# Fitting a nanobody to an HxlR-type helix-turn-helix protein

A surface rich in lysine, arginine and glutamate poses a chemical problem: its charged groups are well solvated, and a binder must repay the cost of displacing their water. The site considered here, on an HTH hxlR-type domain-containing protein from Bacteroidota, spreads such groups across helices and strands. All structures and outcomes below are computational predictions, untested by experiment.

Target sequence: MKTTISCPLHYTMSLIGTKWKPLVLFHLLDGPLRSGVLQKKVPEISNKMFTQTVRELEKDGLVARKVYPVVPPKVEYKLTSRGLSLKDILKGLDQWGENDLKQ

Starting nanobody (VHH): DVQLVESGGGLVQAGGSLRVSCAASGRTSSINSMGWFRQAPGKEREFVAAIRWSDGRTYYADSVKGRFTISRDSAKNTVYLQMNSLKPEDTAVYYCAATEWESTDVYRERELADYWGQGTQVTVSS

Here is the predicted structure of the unmutated complex.
């Protein structure tokens, strides 16, 4: 195995290589979502893990967060341009899984 | 929601200086950053400078570093762009932008700007 091939994939996984990050990114492909709606689209994720996941994606510049100054506070997430650049990869992962499940 | 009004554009000779300003009004408490983009004829709107509202940290495009300075007056919700050592290639419409989105490098993304000013023309003659 060449280190160059391993190095680029290792970099990608350092950004999105947890159980939850690709799932959050995938569900934002169609536009912004309220925090609660987004969390419900990722079944079994805990509140703590969801918060950590979106915060890490925000820090890495893949997801943007907007807080509306209403009571109670309304929070939305959307993909940045960098996050949206993963669209084909995320759809490919979803399609691979769909095909594999049919077997 | 939020209105952005630019002022201070104009015609200046190469090597000269100009200051443009942008005043924000309306529901400004949610603004996370404000800054400037510019668009020359036939080109895409490009990032120039921004200031993060929470801590006042400033960011610049490489093409303007050392020549342009962004600053703010928080009491007036106003940002300023001091443009020194102007070159003909700085000729463009300068747009104020503000965003309520928060992310790393959000200040550079025109697609994440929630509010835009009308633009002010800066023309640098040789």
């Amino acid at each position: 195995m060449k280190t160059t091939i391993s190095c680029p994939l290792h970099y990608t996984m350092s950004l999105i290589g947890t159980k939850w990050k690709p799932l959050v990114l995938f569900h934002l492909l169609d536009g912004p979502l309220r925090s609660g709606v987004l969390q419900k689209k990722v079944p079994e994720i805990s509140n703590k893990m969801f918060t950590q996941t979106v915060r890490e994606l925000e820090k890495d510049g893949l997801v943007a967060r907007k807080v509306y100054p209403v009571v109670p506070p309304k929070v939305e997430y959307k993909l940045t341009s960098r996050g949206l650049s993963l669209k084909d990869i995320l759809k490919g992962l979803d399609q691979w899984g769909e095909n594999d499940l049919k077997q | 929601d939020v209105q952005l009004v630019e002022s201070g554009g104009g015609l200046v000779q190469a090597g000269g200086s100009l200051r443009v300003s942008c005043a924000a009004s309306g529901r400004t408490s949610s603004i996370n950053s404000m800054g400037w983009f510019r668009q020359a004829p036939g080109k895409e709107r490009e990032f120039v400078a921004a200031i993060r509202w929470s801590d006042g940290r400033t960011y610049y495009a490489d093409s303007v570093k050392g020549r342009f300075t962004i600053s703010r007056d928080s009491a007036k919700n106003t940002v300023y762009l001091q443009m020194n050592s102007l070159k003909p290639e700085d000729t463009a419409v300068y747009y104020c932008a503000a965003t309520e989105w928060e992310s790393t490098d959000v200040y550079r993304e025109r697609e994440l700007a929630d509010y835009w000013g009308q633009g002010t023309q800066v023309t640098v003659s040789s």

Residues are numbered sequentially along each chain, not by an antibody scheme. The nanobody meets the target mainly through its third complementarity-determining region, CDR3. Each design mutates the best design so far, initially the starting nanobody.

## Glutamine in place of Glu100, histidine in place of Trp101

Glutamine in place of Glu100, with histidine in place of Trp101, seems to diminish predicted affinity greatly. In the starting CDR3, Glu100 forms a salt bridge with the target's Lys66, while Trp101 lies across target strand residues Ala64, Arg65, Lys66, Glu76, Tyr77 and Lys78. The mutant has no reliable binding pose. Either the lost charge or the smaller ring could be responsible, and neither mutation is kept.

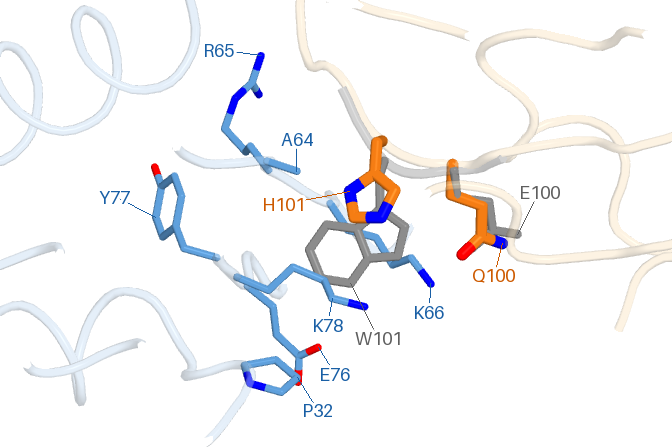
Gln100 and His101 overlaid on the earlier pose near target Lys66 and Tyr77, with old side chains gray, new ones orange and target residues blue. Dashes in these pictures mark polar contacts in a single prediction; the discussion ignores those that don't recur across predictions.

## Serine in place of Glu100, glutamine in place of Ser103

Here serine in place of Glu100 and glutamine in place of Ser103 are examined. Predicted binding is sharply diminished. The Ser103 hydroxyl hydrogen-bonds to the target backbone at Glu58 and Val63, and the residue rests against Ala64. Glutamine may be too long for this geometry, while serine at 100 gives up a salt bridge. The two effects cannot be separated.

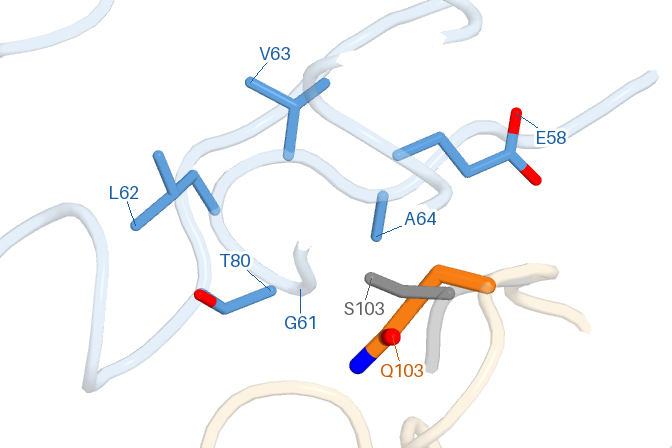
Glutamine in place of Ser103, near target Glu58, Val63 and Ala64.

## Histidine in place of Ser103

The binder bearing histidine in place of Ser103 is predicted to engage the target far less tightly than the best design so far. This single mutation shows that the position matters in itself. Histidine can donate a hydrogen bond, but its ring probably cannot fit where a hydroxyl approaches the target backbone.

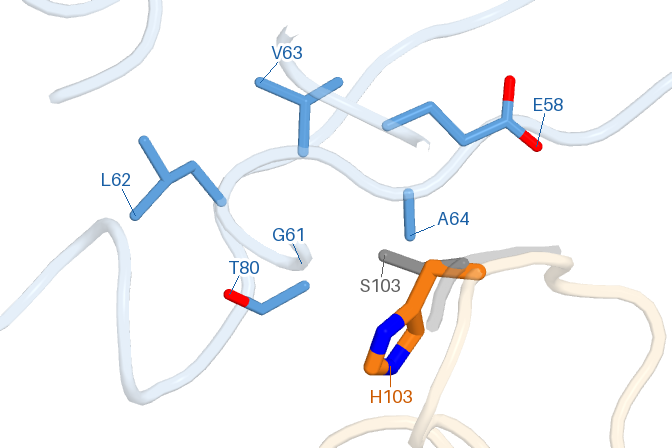
Histidine in place of Ser103, near target Glu58, Val63 and Ala64.

## Glutamate in place of Trp101

The short version for glutamate in place of Trp101: much worse binding is expected. An acid might look suitable beside the target's Lys66 and Lys78, but lysine also has a hydrocarbon stem against which an indole can lie. Glutamate probably forfeits that broad packing and adds a charge that is costly to desolvate.

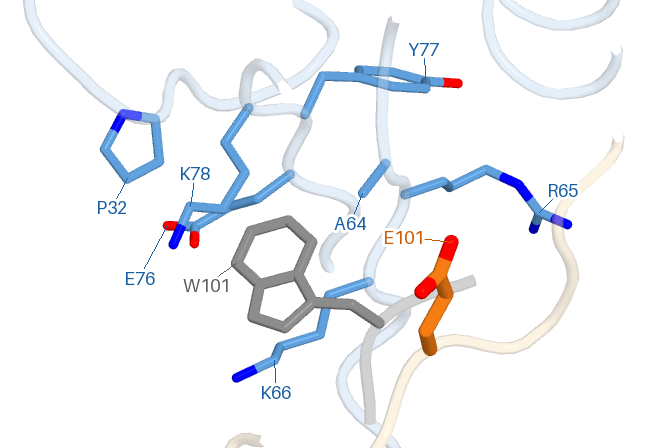
Glutamate in place of Trp101, overlaid on the earlier pose near target Lys66, Glu76 and Lys78.

## Phenylalanine in place of Ser103

Assuming the binder acquires phenylalanine in place of Ser103, the modelled complex will be far less stable. A phenyl ring cannot replace the hydrogen bonds to target Glu58 and Val63. Together with the histidine result, this suggests too little room for a ring, whether polar or not.

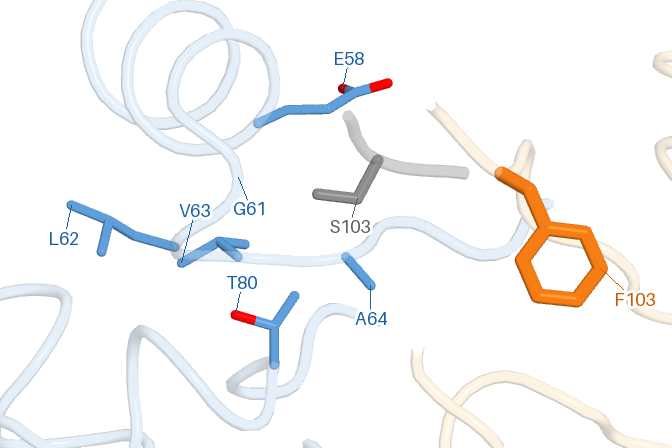
Phenylalanine in place of Ser103, overlaid on the earlier pose near target Glu58 and Val63.

## Glutamate in place of Trp101, lysine in place of Glu102

Where glutamate stands in place of Trp101 and lysine in place of Glu102, predicted affinity falls steeply. Glu102 pairs with the target's Arg65 through both a backbone hydrogen bond and a salt bridge, but also lies near the like charge of target Glu58. Because glutamate at 101 is already very damaging alone, the result says little about lysine at 102.

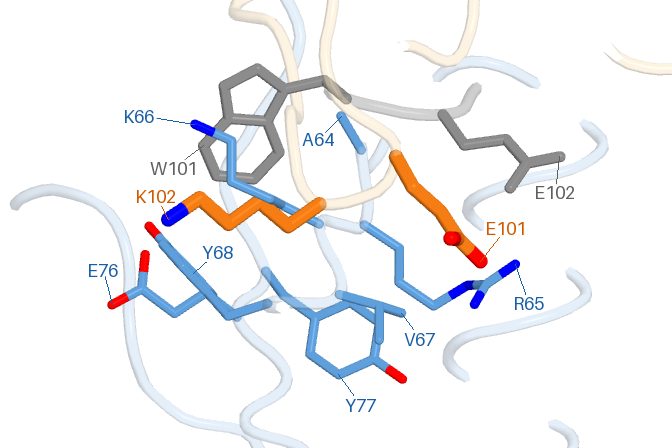
Glu101 and Lys102 overlaid on the earlier pose near target Arg65, Lys66 and Tyr77.

## Serine in place of Glu102, aspartate in place of Ser103

Serine in place of Glu102, with aspartate in place of Ser103, appears to diminish computed affinity severely. The pair moves a negative charge one residue along CDR3. This removes the partner of target Arg65 and puts a carboxylate, which cannot donate hydrogen bonds, where serine meets the target backbone. Either could explain the loss, and the starting nanobody remains the best design so far.

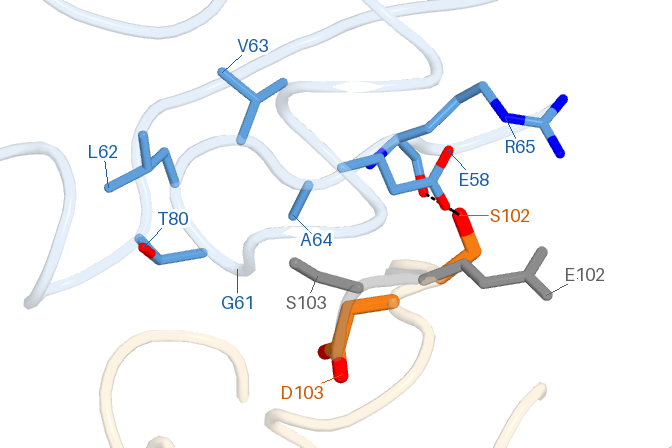
Ser102 and Asp103 near target Glu58, Val63 and Arg65.

## Glutamine in place of Asp114

Here glutamine in place of Asp114 is examined. Modelled binding is greatly diminished by it. Asp114, late in CDR3, forms a salt bridge with the target's Lys66. A longer, neutral amide cannot reproduce that ion pair, and Glu100 apparently does not compensate.

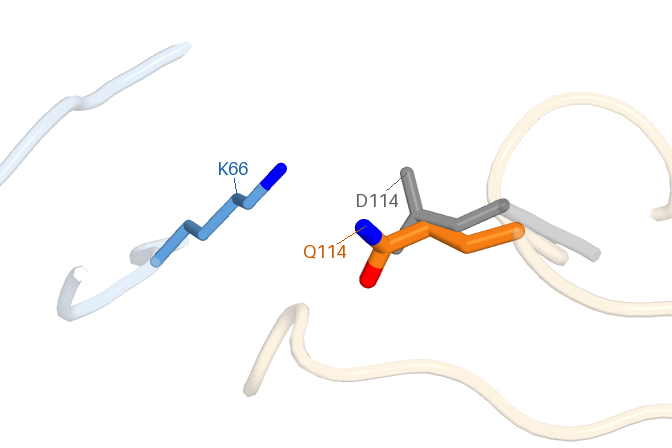
Glutamine in place of Asp114, near target Lys66.

## Lysine in place of Arg108

The binder bearing lysine in place of Arg108 is predicted to engage the target more tightly than the best design so far. Neither residue makes a lasting contact with the target from this CDR3 position, so the contacts do not explain the gain. Lys108 is carried forward.

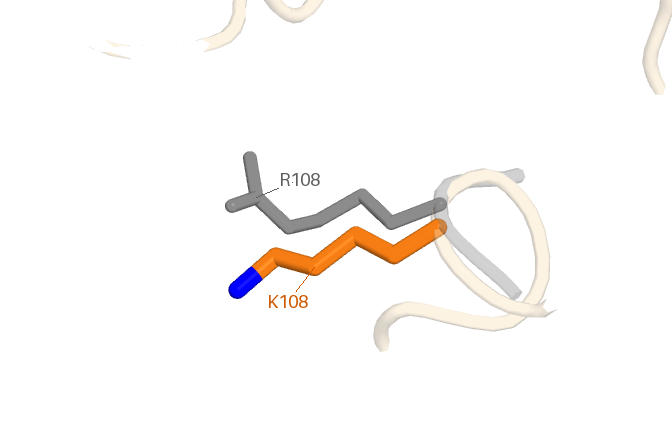
Lysine in place of Arg108, with no target residue close enough to draw.

## Arginine in place of Glu102

The short version for arginine in place of Glu102: better binding is expected. The backbone hydrogen bond with target Arg65 survives, although the salt bridge gives way to neighboring positive charges. In exchange, the binder no longer holds an acid beside target Glu58. Relief of that repulsion may outweigh the cost, particularly as a flexible arginine can turn its charge aside. Arg102 joins Lys108 in the best design so far.

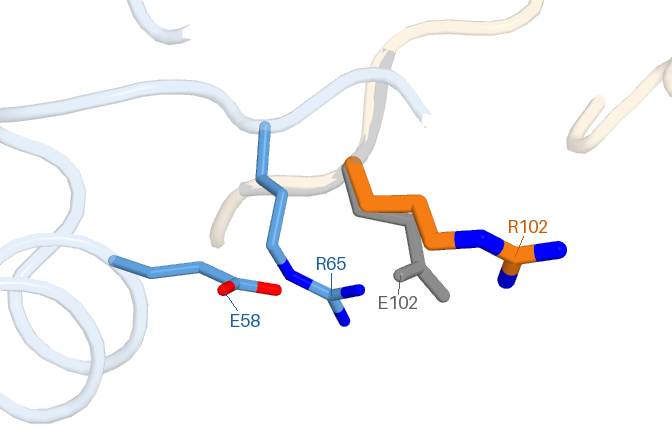
Arginine in place of Glu102, near target Glu58 and Arg65.

## Methionine in place of Glu111

Assuming the binder acquires methionine in place of Glu111, the complex is predicted to be far less stable. This CDR3 glutamate only grazes the target's Lys78, so direct contact hardly accounts for so large a loss. Its charge may act at a distance or help shape the loop. Glu111 stays.

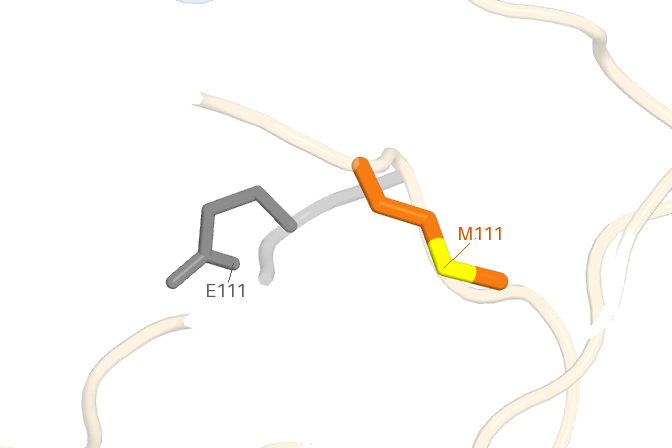
Methionine in place of Glu111, overlaid on the earlier pose with no target residue close enough to draw.

## Aspartate in place of Ser103, tyrosine in place of Asp114

Where aspartate stands in place of Ser103 and tyrosine in place of Asp114, computed affinity drops sharply. The binder gives up both the hydroxyl that bonds to the target backbone and a carboxylate paired with target Lys66. Earlier single mutations show that each position is sensitive, so both may contribute.

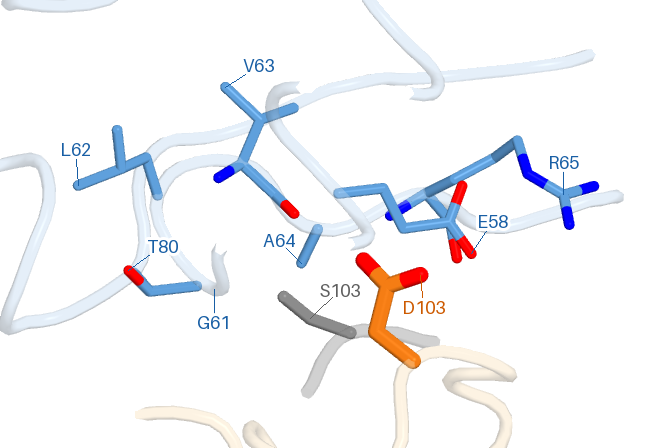
Aspartate in place of Ser103, overlaid on the earlier pose near target Glu58, Val63 and Ala64.

## Aspartate in place of Glu100, glutamate in place of Leu112

Aspartate in place of Glu100, with glutamate in place of Leu112, seems to diminish predicted affinity greatly. Aspartate keeps the charge but has less reach toward target Lys66. Leu112, in CDR3, nestles against the target's Lys78 and Thr80, where a carboxylate may be a poor substitute for hydrocarbon. The loss cannot be assigned to either mutation alone.

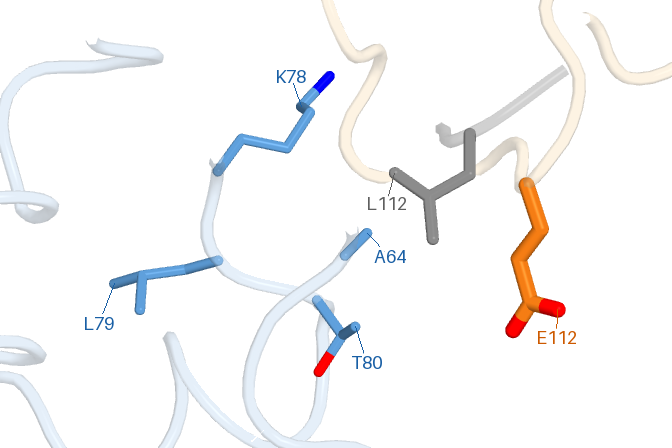
Glutamate in place of Leu112, overlaid on the earlier pose near target Ala64, Lys78 and Thr80.

## Isoleucine in place of Arg52, aspartate in place of Glu109

Here isoleucine in place of Arg52 and aspartate in place of Glu109 are examined. Predicted binding is enhanced by the pair. In CDR3, Glu109 touches the target's Thr80 and Ser81 and hydrogen-bonds to both the backbone and side chain of Ser81, a helix residue. Aspartate loses the Thr80 contact but keeps those with Ser81, perhaps at a lower entropic cost because it is shorter.

Position 52, in CDR2, has no persistent target contact before or after, yet an indirect contribution cannot be excluded. Both mutations are carried forward.

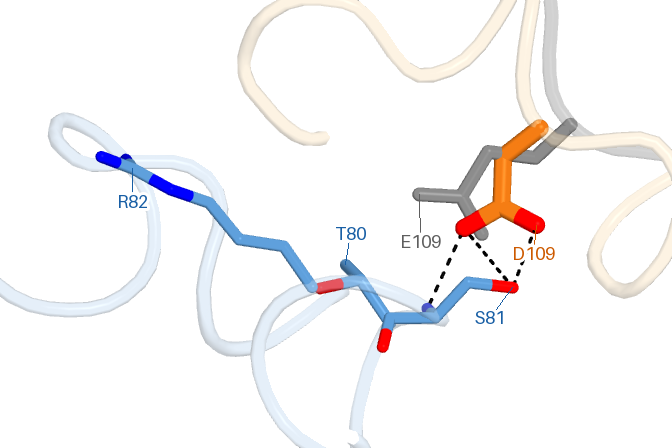
Aspartate in place of Glu109, near target Thr80, Ser81 and Arg82.

## Isoleucine in place of Trp101, proline in place of Thr104

The binder bearing isoleucine in place of Trp101 and proline in place of Thr104 is expected to engage the target far less tightly than the best design so far. Thr104 hydrogen-bonds to the backbone of a target helix, reaching Glu58 through its main chain and Lys59 through its side chain. Proline has neither an amide hydrogen nor a hydroxyl, and isoleucine lacks the flat face of tryptophan. Either mutation could undo the fit, and neither is kept.

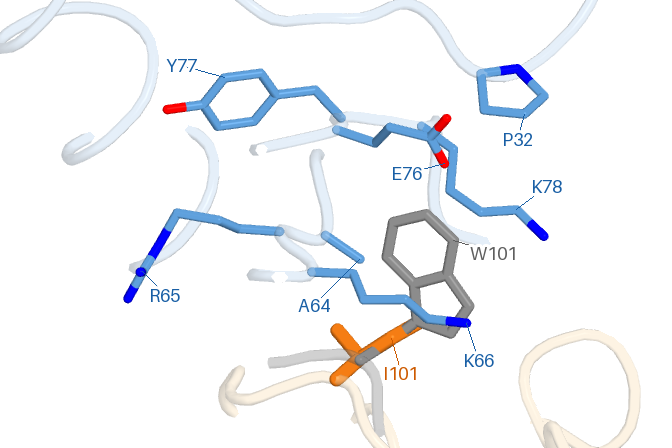
Isoleucine in place of Trp101, overlaid on the earlier pose near target Ala64, Lys66 and Lys78.

## Leucine in place of Trp101

The short version for leucine in place of Trp101: much worse binding is predicted. No dependable pose emerges even though the side chain remains nonpolar. Hydrophobicity alone thus appears insufficient, and spanning the target's strands probably takes the breadth of an indole.

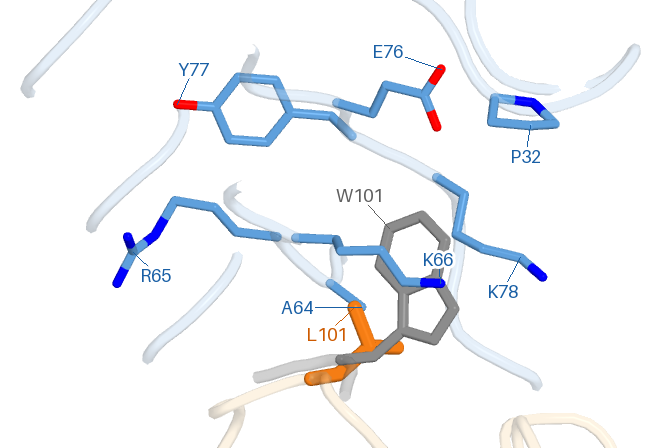
Leucine in place of Trp101, overlaid on the earlier pose near target Ala64, Lys66 and Tyr77.

## What this target wants from a binder

The best design overall carries Ile52, Arg102, Lys108 and Asp109. Its interface is confidently modelled, and it is predicted to bind far better than the starting nanobody.

Final sequence: DVQLVESGGGLVQAGGSLRVSCAASGRTSSINSMGWFRQAPGKEREFVAAIIWSDGRTYYADSVKGRFTISRDSAKNTVYLQMNSLKPEDTAVYYCAATEWRSTDVYKDRELADYWGQGTQVTVSS

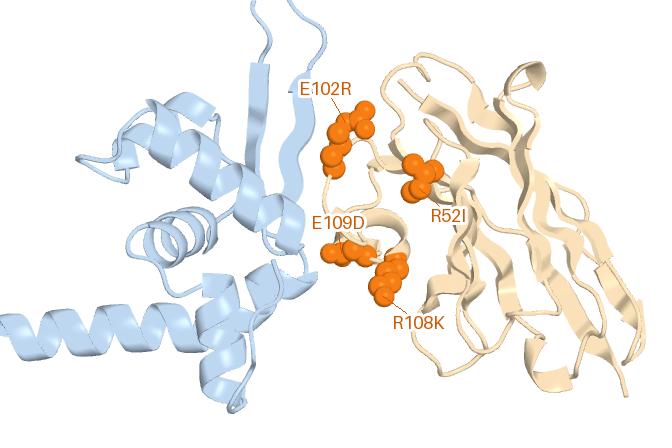
The whole final complex, with the target pale blue, the binder pale orange and the mutated side chains as orange spheres.

The predictions favor a CDR3 that combines broad packing with hydrogen bonds to the target backbone. Trp101 supplies a large aromatic face for the strands, supported by nonpolar Leu112 against target Ala64, Lys78 and Thr80. The small hydroxyl residues Ser103 and Thr104 bond to the backbone around target Glu58. Acids are favored at 114, for the salt bridge with target Lys66, and at 111, for less clear reasons. Glu100 still rests against that lysine, though without its original salt bridge, and Asp109 holds target Ser81. At 102, arginine is preferred to glutamate and keeps the backbone bond to target Arg65.

The predictions argue against smaller side chains at 101, rings at 103 and loss of the acid at 111 or 114. Preferences at 100, 104, 109 and 112 are less certain, because these positions change only alongside others.